Scientist: A phenylalanine ends the chain of our target, a leucine-rich repeat protein from Flavobacterium. The target sequence is: MKLQIKLFIFMLCSLITQAQEPVYQKDKVTFYNLKDALKNPFQVKTLHLTGSNESLQNIDFSVFKNLEFLSLKEGHLDEIPQGITQLKSLKVLDLSGNNFKKLPTHFKNLKRLHELYLNEDKNLQLNEAFSILAEMPNLKYLHLENDNLDTLPNSINKLKFIEKLYLNNNHFKEIPNLQSLDHLIYLDLKDNQIQPEVIDMRNLNFGFKINF

The starting minibinder, 64 residues long, is: MKVKLKLLSIERVPIPDSPENPYEPAYIYTYLQTDLDTGEEKIVAKLVRRFKDTGDVEITEIPV

Co-folded model of the target and the binder:
Amino acid sequence: MKLQIKLFIFMLCSLITQAQEPVYQKDKVTFYNLKDALKNPFQVKTLHLTGSNESLQNIDFSVFKNLEFLSLKEGHLDEIPQGITQLKSLKVLDLSGNNFKKLPTHFKNLKRLHELYLNEDKNLQLNEAFSILAEMPNLKYLHLENDNLDTLPNSINKLKFIEKLYLNNNHFKEIPNLQSLDHLIYLDLKDNQIQPEVIDMRNLNFGFKINF
Amino acid sequence: MKVKLKLLSIERVPIPDSPENPYEPAYIYTYLQTDLDTGEEKIVAKLVRRFKDTGDVEITEIPV
């Protein structure tokens, strides 16, 4: 009995330590085009529609009831496609590289949205956008990279729930005042115009890490 | 020896608040140091502390 138990434990440990690399499986919930995604919309959890595609404006995205990740990156879209604001499971939305002037008022209905990319969205009216985003308590990560910014509207201070803010590749000459954002832990200012000599070591009062 | 410093990050030190602590919250400045004679690069860090009562600044090089 003791020998059989030790042999069983040894075999079990050997099975655990025989690292069979996970066989790469085709992801049944990740799609890269509308044609395939529309065959089984309820199956789709991740949808990558990078690049210009005029057919996106003719699609009601609310058919993707279980969608958790959506990229419309580089779509050159003038308006957010129909049904996006009804994606109740959506956690990550990439709207980078588009021509949006406004977010729709119902954008705040994305109750589970955790991370939003607004990179290269140079026409977006940020003051109005931030007023909508301020009503989204689960939004933690906001990307505003390469947006031709040198300042932020004061409405940024309404985004009380943001934990990480990415401002890479803009034209900031000084660190924006974000001290009222009590949950902010990370600010990325890489590839801006901040001169080291304007950073006064004696008067720093922020609780977040800044990357340059 | 001549060196060039490129600022990489500034981070607040997570220290519990204490009435016995003579310092304001401290900051770590992390730099890329380039030796201008050899071109060798290394990461260096400086702890920047400020006294509560005087405002005097103390800068200490620390291990990375």

How does it meet that phenylalanine?

Colleague: The complexes are computed models, so every structure and binding outcome here is a prediction, not a measurement. That residue is target F212. On the binder's first strand, L7 rests against it, while I10 touches target I199, F206 and F212. The backbones of binder L8 and I10 hydrogen-bond to those of target F212 and I210, respectively. On the second strand, Y27 meets target L204 and F206, and Y29 meets target M201 and L204.

Scientist: Summarise the binding consequence of the binder mutation I10W.

Colleague: Greatly reduced binding is predicted. Isoleucine sits among target I199, F206 and F212, whereas the mutant has no reliable placement. Tryptophan is also hydrophobic, but is probably too bulky for that space.

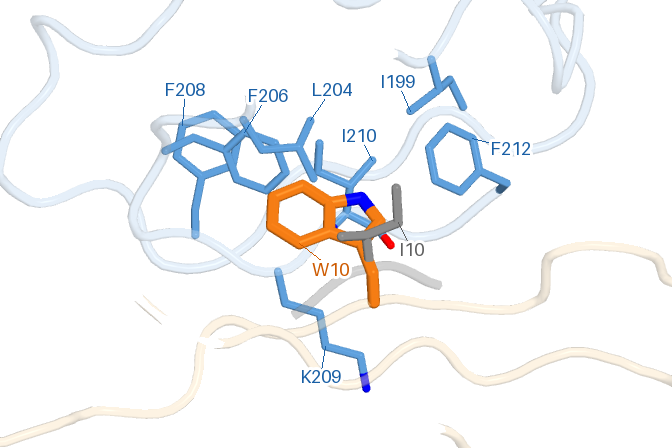
I10W laid onto the earlier pose, with the old side chain gray, the new one orange and target residues, including I199, F206 and F212, blue. Throughout, dashed lines are the polar contacts of just the one model drawn; the text counts only contacts that most of the models share.

Scientist: Is binding impaired by I10V?

Colleague: Yes, predicted binding is impaired, though less than with tryptophan. The mutant's pose is uncertain. Valine keeps the branching but is a carbon shorter, so it may underfill the hydrophobic patch that isoleucine fits.

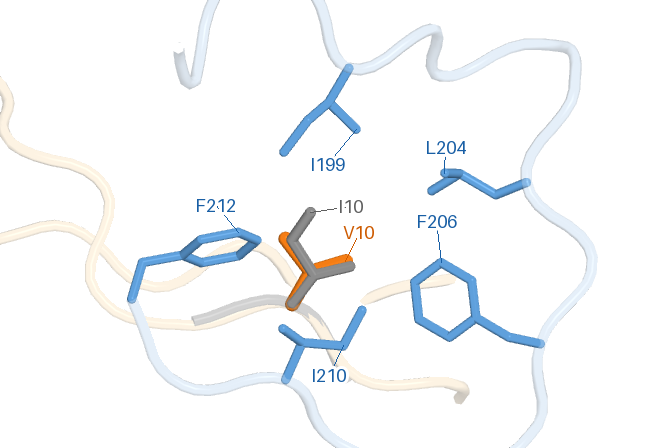
I10V beside target I199, L204, F206, I210 and F212.

Scientist: I'm tempted to drop L7F from the panel. Would that mean missing a better binder?

Colleague: No, drop it; predicted binding declines sharply. Leucine lies against target F212, and although two aromatic rings can stack, this mutant finds no convincing pose. The larger, rigid ring may be the wrong shape here.

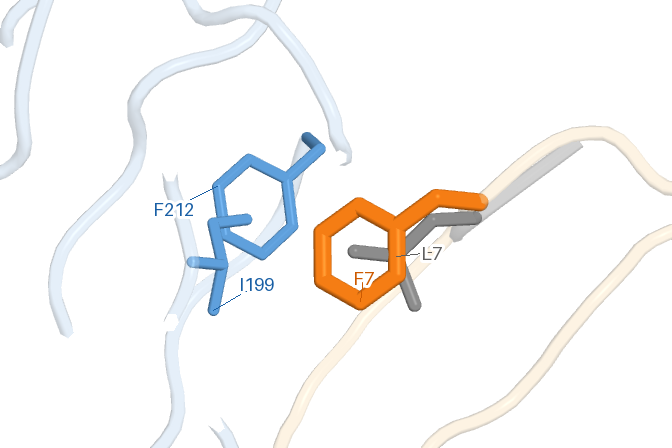
L7F laid onto the earlier pose, with target I199 and F212.

Scientist: What is the binding consequence of L7D?

Colleague: Much weaker predicted binding. No dependable complex emerges, but aspartate would put a charge where leucine covers the nonpolar ring of target F212. I infer that position 7 needs both hydrophobicity and a suitable shape.

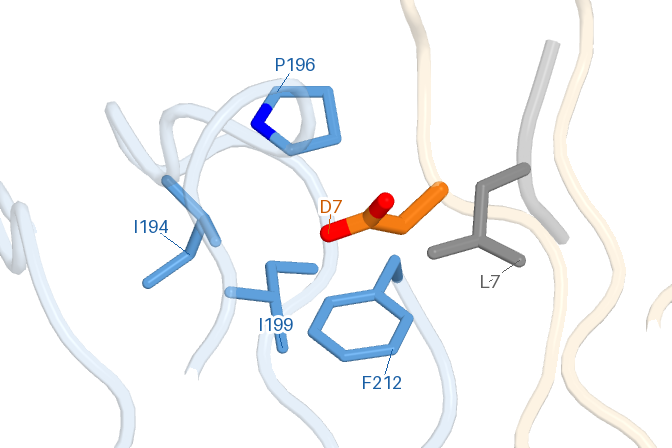
L7D with target I194, P196, I199 and F212.

Scientist: Does L7Q+R12L+Y29V impair binding?

Colleague: Yes, severely, in the prediction. The original residues touch target F212, G207 and the M201 and L204 pair, respectively, and the mutant cannot be placed with confidence. Polar glutamine at position 7 is a plausible culprit, but the mutations' effects can't be separated.

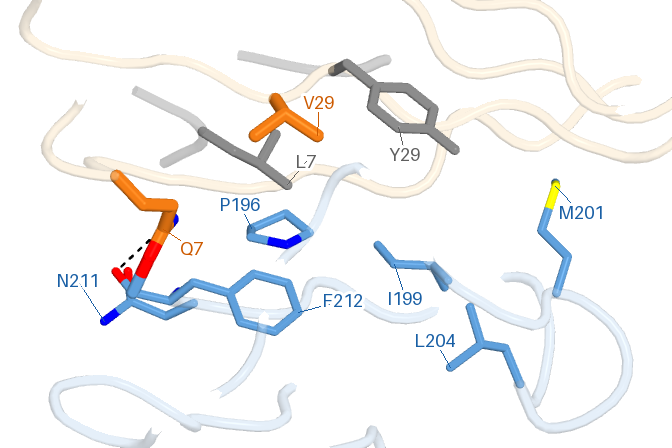
L7Q and Y29V with target residues including I199, M201, L204 and F212.

Scientist: Would dropping L5R mean missing a better binder?

Colleague: Yes, keep it; it is predicted to bind better and replaces the starting design as the incumbent, our best so far. L5, on the first strand, has no steady target contact, and arginine only grazes target Q195. A long polar side chain may suit that neighbour, but so faint a contact explains little.

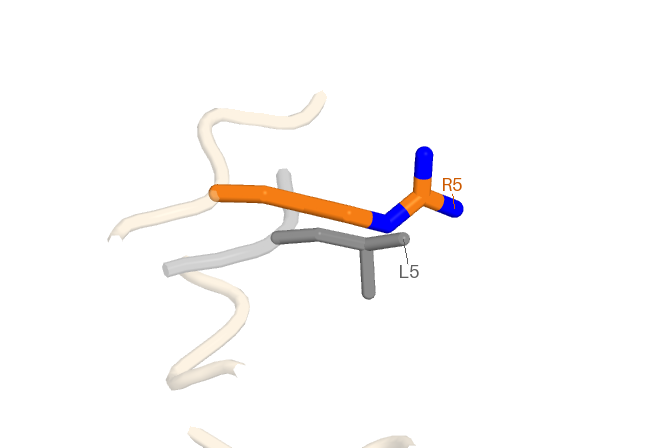
L5R, with no target residue close enough to draw.

Scientist: Summarise what T30L does to this incumbent.

Colleague: It greatly reduces predicted binding. T30, on the second strand, has no lasting contact with the target, yet the leucine mutant lacks a reliable pose. The contacts don't explain this result.

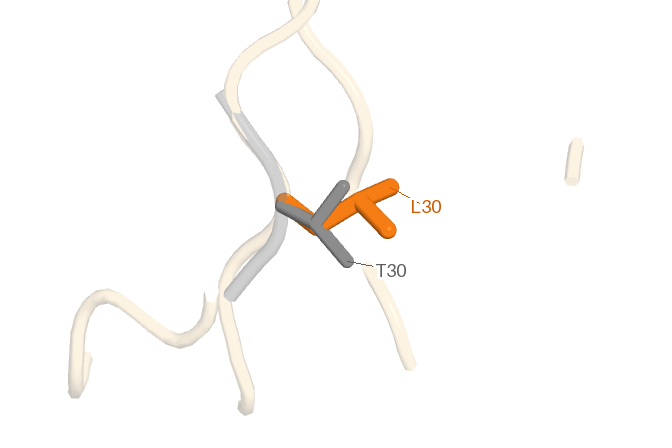
L replacing T in T30L, with no target residue within drawing range.

Scientist: Is binding impaired by R5E+L7V+E11P?

Colleague: Yes, modelled binding falls steeply. In the incumbent, R5 brushes target Q195, L7 has a backbone hydrogen bond with Q195 and touches target P196 and F212, and E11 forms a salt bridge with target K209. The mutant's placement is unresolved. It reverses a charge, shortens the leucine and replaces the salt-bridging glutamate with proline, which tends to disrupt strands. Any of these could contribute.

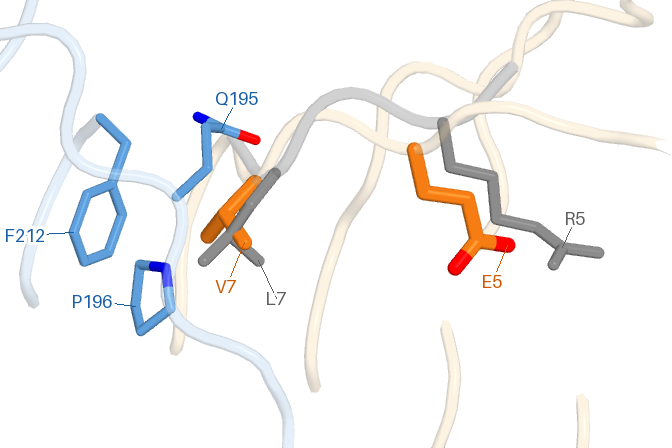
L7V and R5E laid onto the earlier pose, with target Q195, P196 and F212.

Scientist: If I leave out L8M+Y27Q+I59V, do I miss a better binder?

Colleague: No, its expected binding is far weaker. In the incumbent, L8 pairs backbones with target F212, Y27 lies against target F206 and hydrogen-bonds to its backbone, and I59, on the fourth strand, touches target V198. The mutant has no trustworthy pose. Losing the tyrosine ring could matter, but this combination doesn't isolate it.

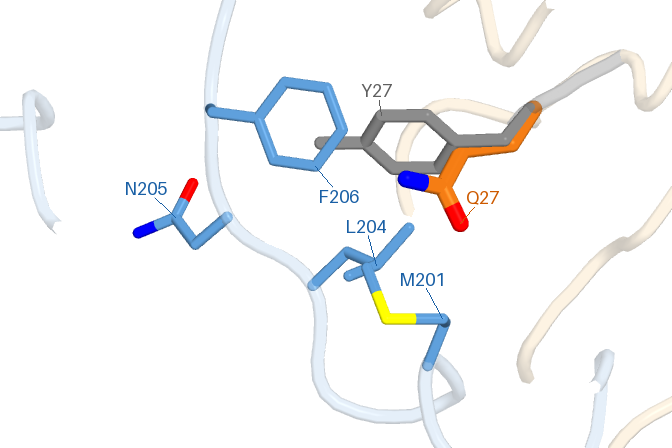
Y27Q laid onto the earlier pose, with target M201, L204, N205 and F206.

Scientist: Give me the binding consequence of V57H.

Colleague: Reduced binding, as predicted. On the fourth strand, histidine touches target R202 just as valine does, but L7 loses its hydrogen bond to target Q195 and I59 loses target V198. The larger, more polar ring may shift how the binder sits.

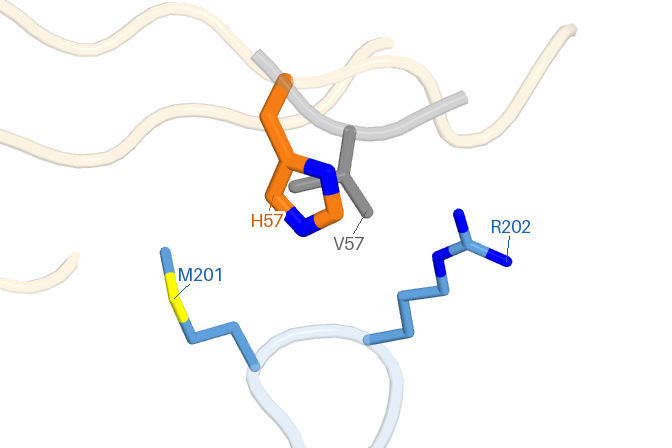
V57H beside target M201 and R202.

Scientist: Does Y29F impair binding?

Colleague: Not at all; predicted binding is enhanced, and this mutant becomes the incumbent. Tyrosine touches target V198 in the previous incumbent, while phenylalanine lies against target I199, M201 and L204. Removing the hydroxyl plausibly lets the ring settle into that hydrophobic patch. Elsewhere, binder I10 regains target I199, V48 trades target V198 for M201, and R50 leans on target R202. The L7 hydrogen bond and I59 contact disappear here too, so neither seems essential.

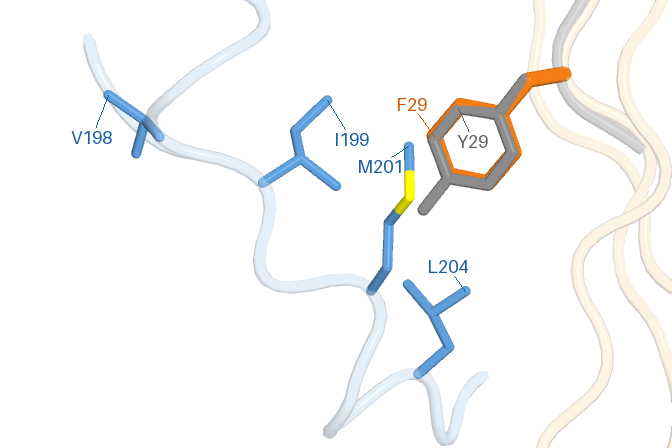
Y29F with target V198, I199, M201 and L204.

Scientist: I'm tempted to drop F29I+Q33E+I59T. Would I miss a better binder?

Colleague: Yes, keep it; it binds better in the model and is the new incumbent. I29 retains only target M201 from the ring's contacts, while binder L7 gains target I199. T59 just skims M201, which I59 rests against, and position 33 has no steady contact either way. A smaller residue at 29 may let the first strand settle closer, but no single mutation can take the credit.

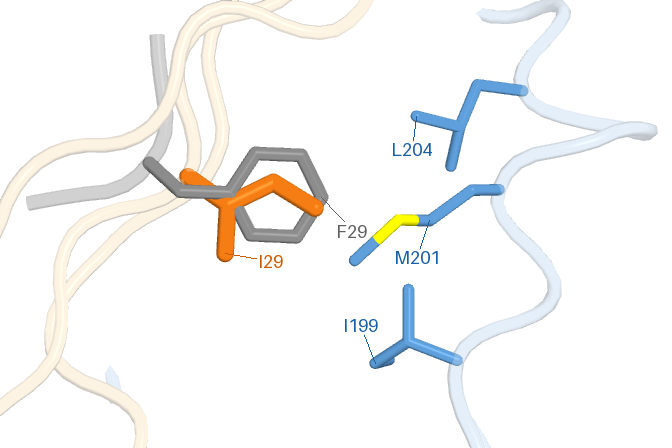
F29I with target I199, M201 and L204.

Scientist: Summarise the consequence of T30L on this background.

Colleague: Essentially unaltered predicted binding, so the incumbent stays. Neither residue at 30 steadily engages the target, although binder V48 gains contact with target L204. The same mutation is very costly on the earlier background, which suggests that tolerance depends on the rest of the design.

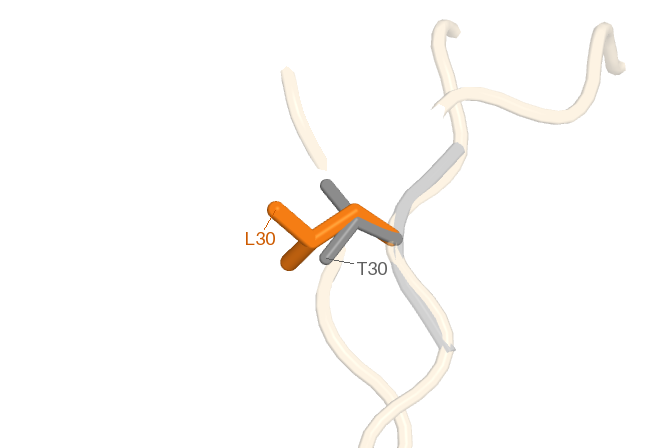
T30L, with no target residue near enough to show.

Scientist: Is binding impaired by L36D?

Colleague: No, it's predicted to be preserved, and the incumbent stands. This binder loop position has no persistent target contact with either side chain, so the new charge can probably stay in water.

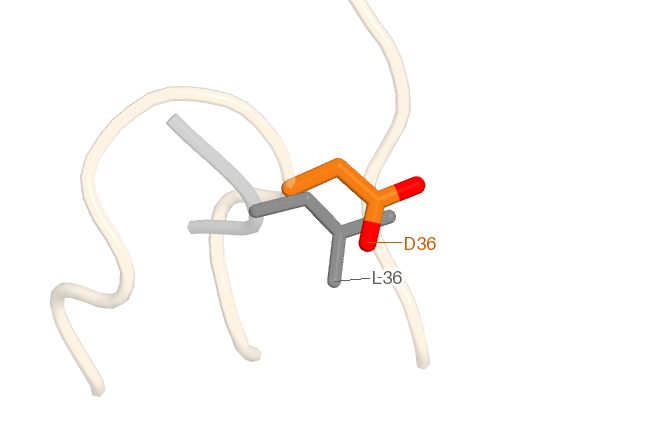
L36D, with no target residue close enough to draw.

Scientist: Would discarding L8F+R12M+V57L cost me a better binder?

Colleague: No, computed binding declines greatly. Yet F8 keeps the backbone hydrogen bond with target F212, and L57 keeps valine's contacts with target M201 and R202. M12 rests on target G207, where arginine only brushes F206 and G207. These similar contacts don't account for the loss or single out a mutation.

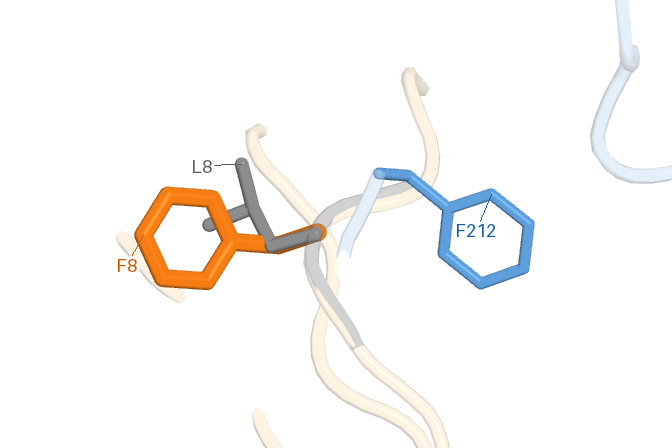
L8F beside target F212.

Scientist: What does V44I do to binding?

Colleague: It leaves predicted binding about the same and isn't carried forward. This third-strand position makes no steady target contact before or after, so the extra carbon presumably adds nothing to the interface.

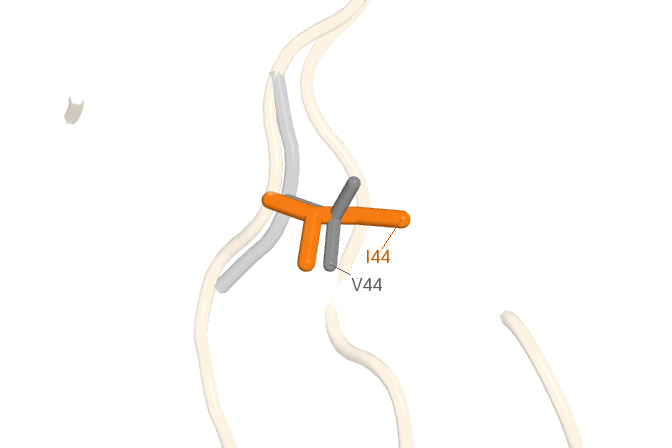
V44I, with no target residue within drawing range.

Scientist: Does K4T+K6R+P63E impair binding?

Colleague: No, modelled binding is preserved, and the incumbent remains. On the first strand, arginine at 6 keeps lysine's charge and its glancing contact with target P196. Position 4 on that strand and position 63 in a loop have no lasting target contact in either design.

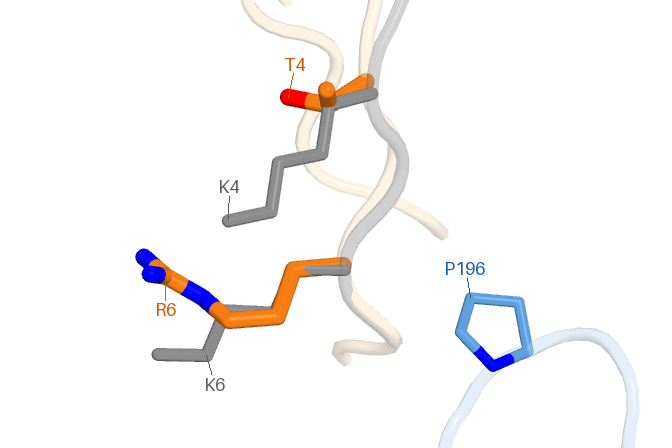
K6R and K4T with target P196.

Scientist: Would I miss a better binder by dropping Y27V?

Colleague: No, drop it; predicted binding is far weaker. Tyrosine lies against target L204 and F206 and hydrogen-bonds to the F206 backbone, while valine keeps only L204. Both reach and hydrogen bonding may matter, which also fits the earlier mutant containing Y27Q.

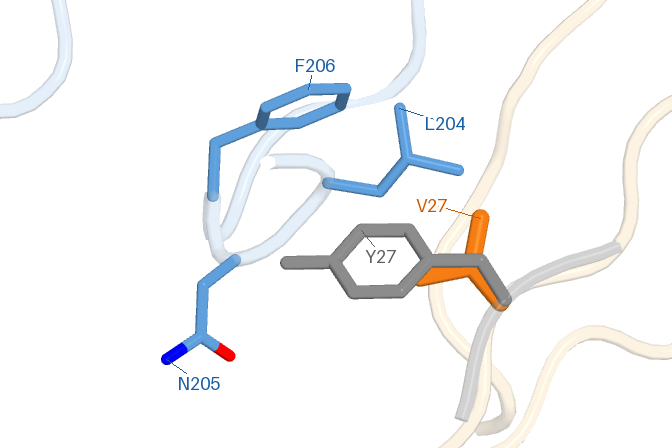
Y27V with target L204, N205 and F206.

Scientist: Which design is best overall?

Colleague: The incumbent carrying L5R+Y29I+Q33E+I59T relative to the start. It is predicted to bind far better than the starting design, with a confidently modelled interface. Its sequence is: MKVKRKLLSIERVPIPDSPENPYEPAYIITYLETDLDTGEEKIVAKLVRRFKDTGDVETTEIPV

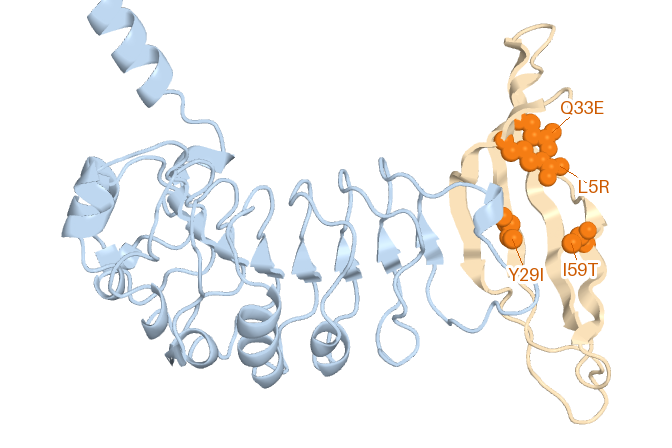
The whole final complex, with the target pale blue, the binder pale orange and side chains that differ from the start as orange spheres.

Scientist: So what does this target want from a binder?

Colleague: The predictions favor a strand that pairs with the target's end, through the backbones of binder L8 and I10, supported by closely fitted aliphatic side chains. Leucine at 7 covers target P196, I199 and F212, and isoleucine at 10 meets target I199, F206 and F212. They also favor tyrosine at 27, spanning target L204 and F206 and hydrogen-bonding to the backbone.

Position 29 does well with a nonpolar residue facing target M201, either phenylalanine or, alongside its companion mutations, isoleucine. Binder V48, R50 and V57 complete the surface around target M201 and R202, and arginine is preferred over leucine at 5.

The predictions argue against large rings at 7 or 10, aspartate at 7, valine at 10 or 27, and histidine at 57. Mutations away from the interface are often neutral, but position 30 shows that this can depend on the background.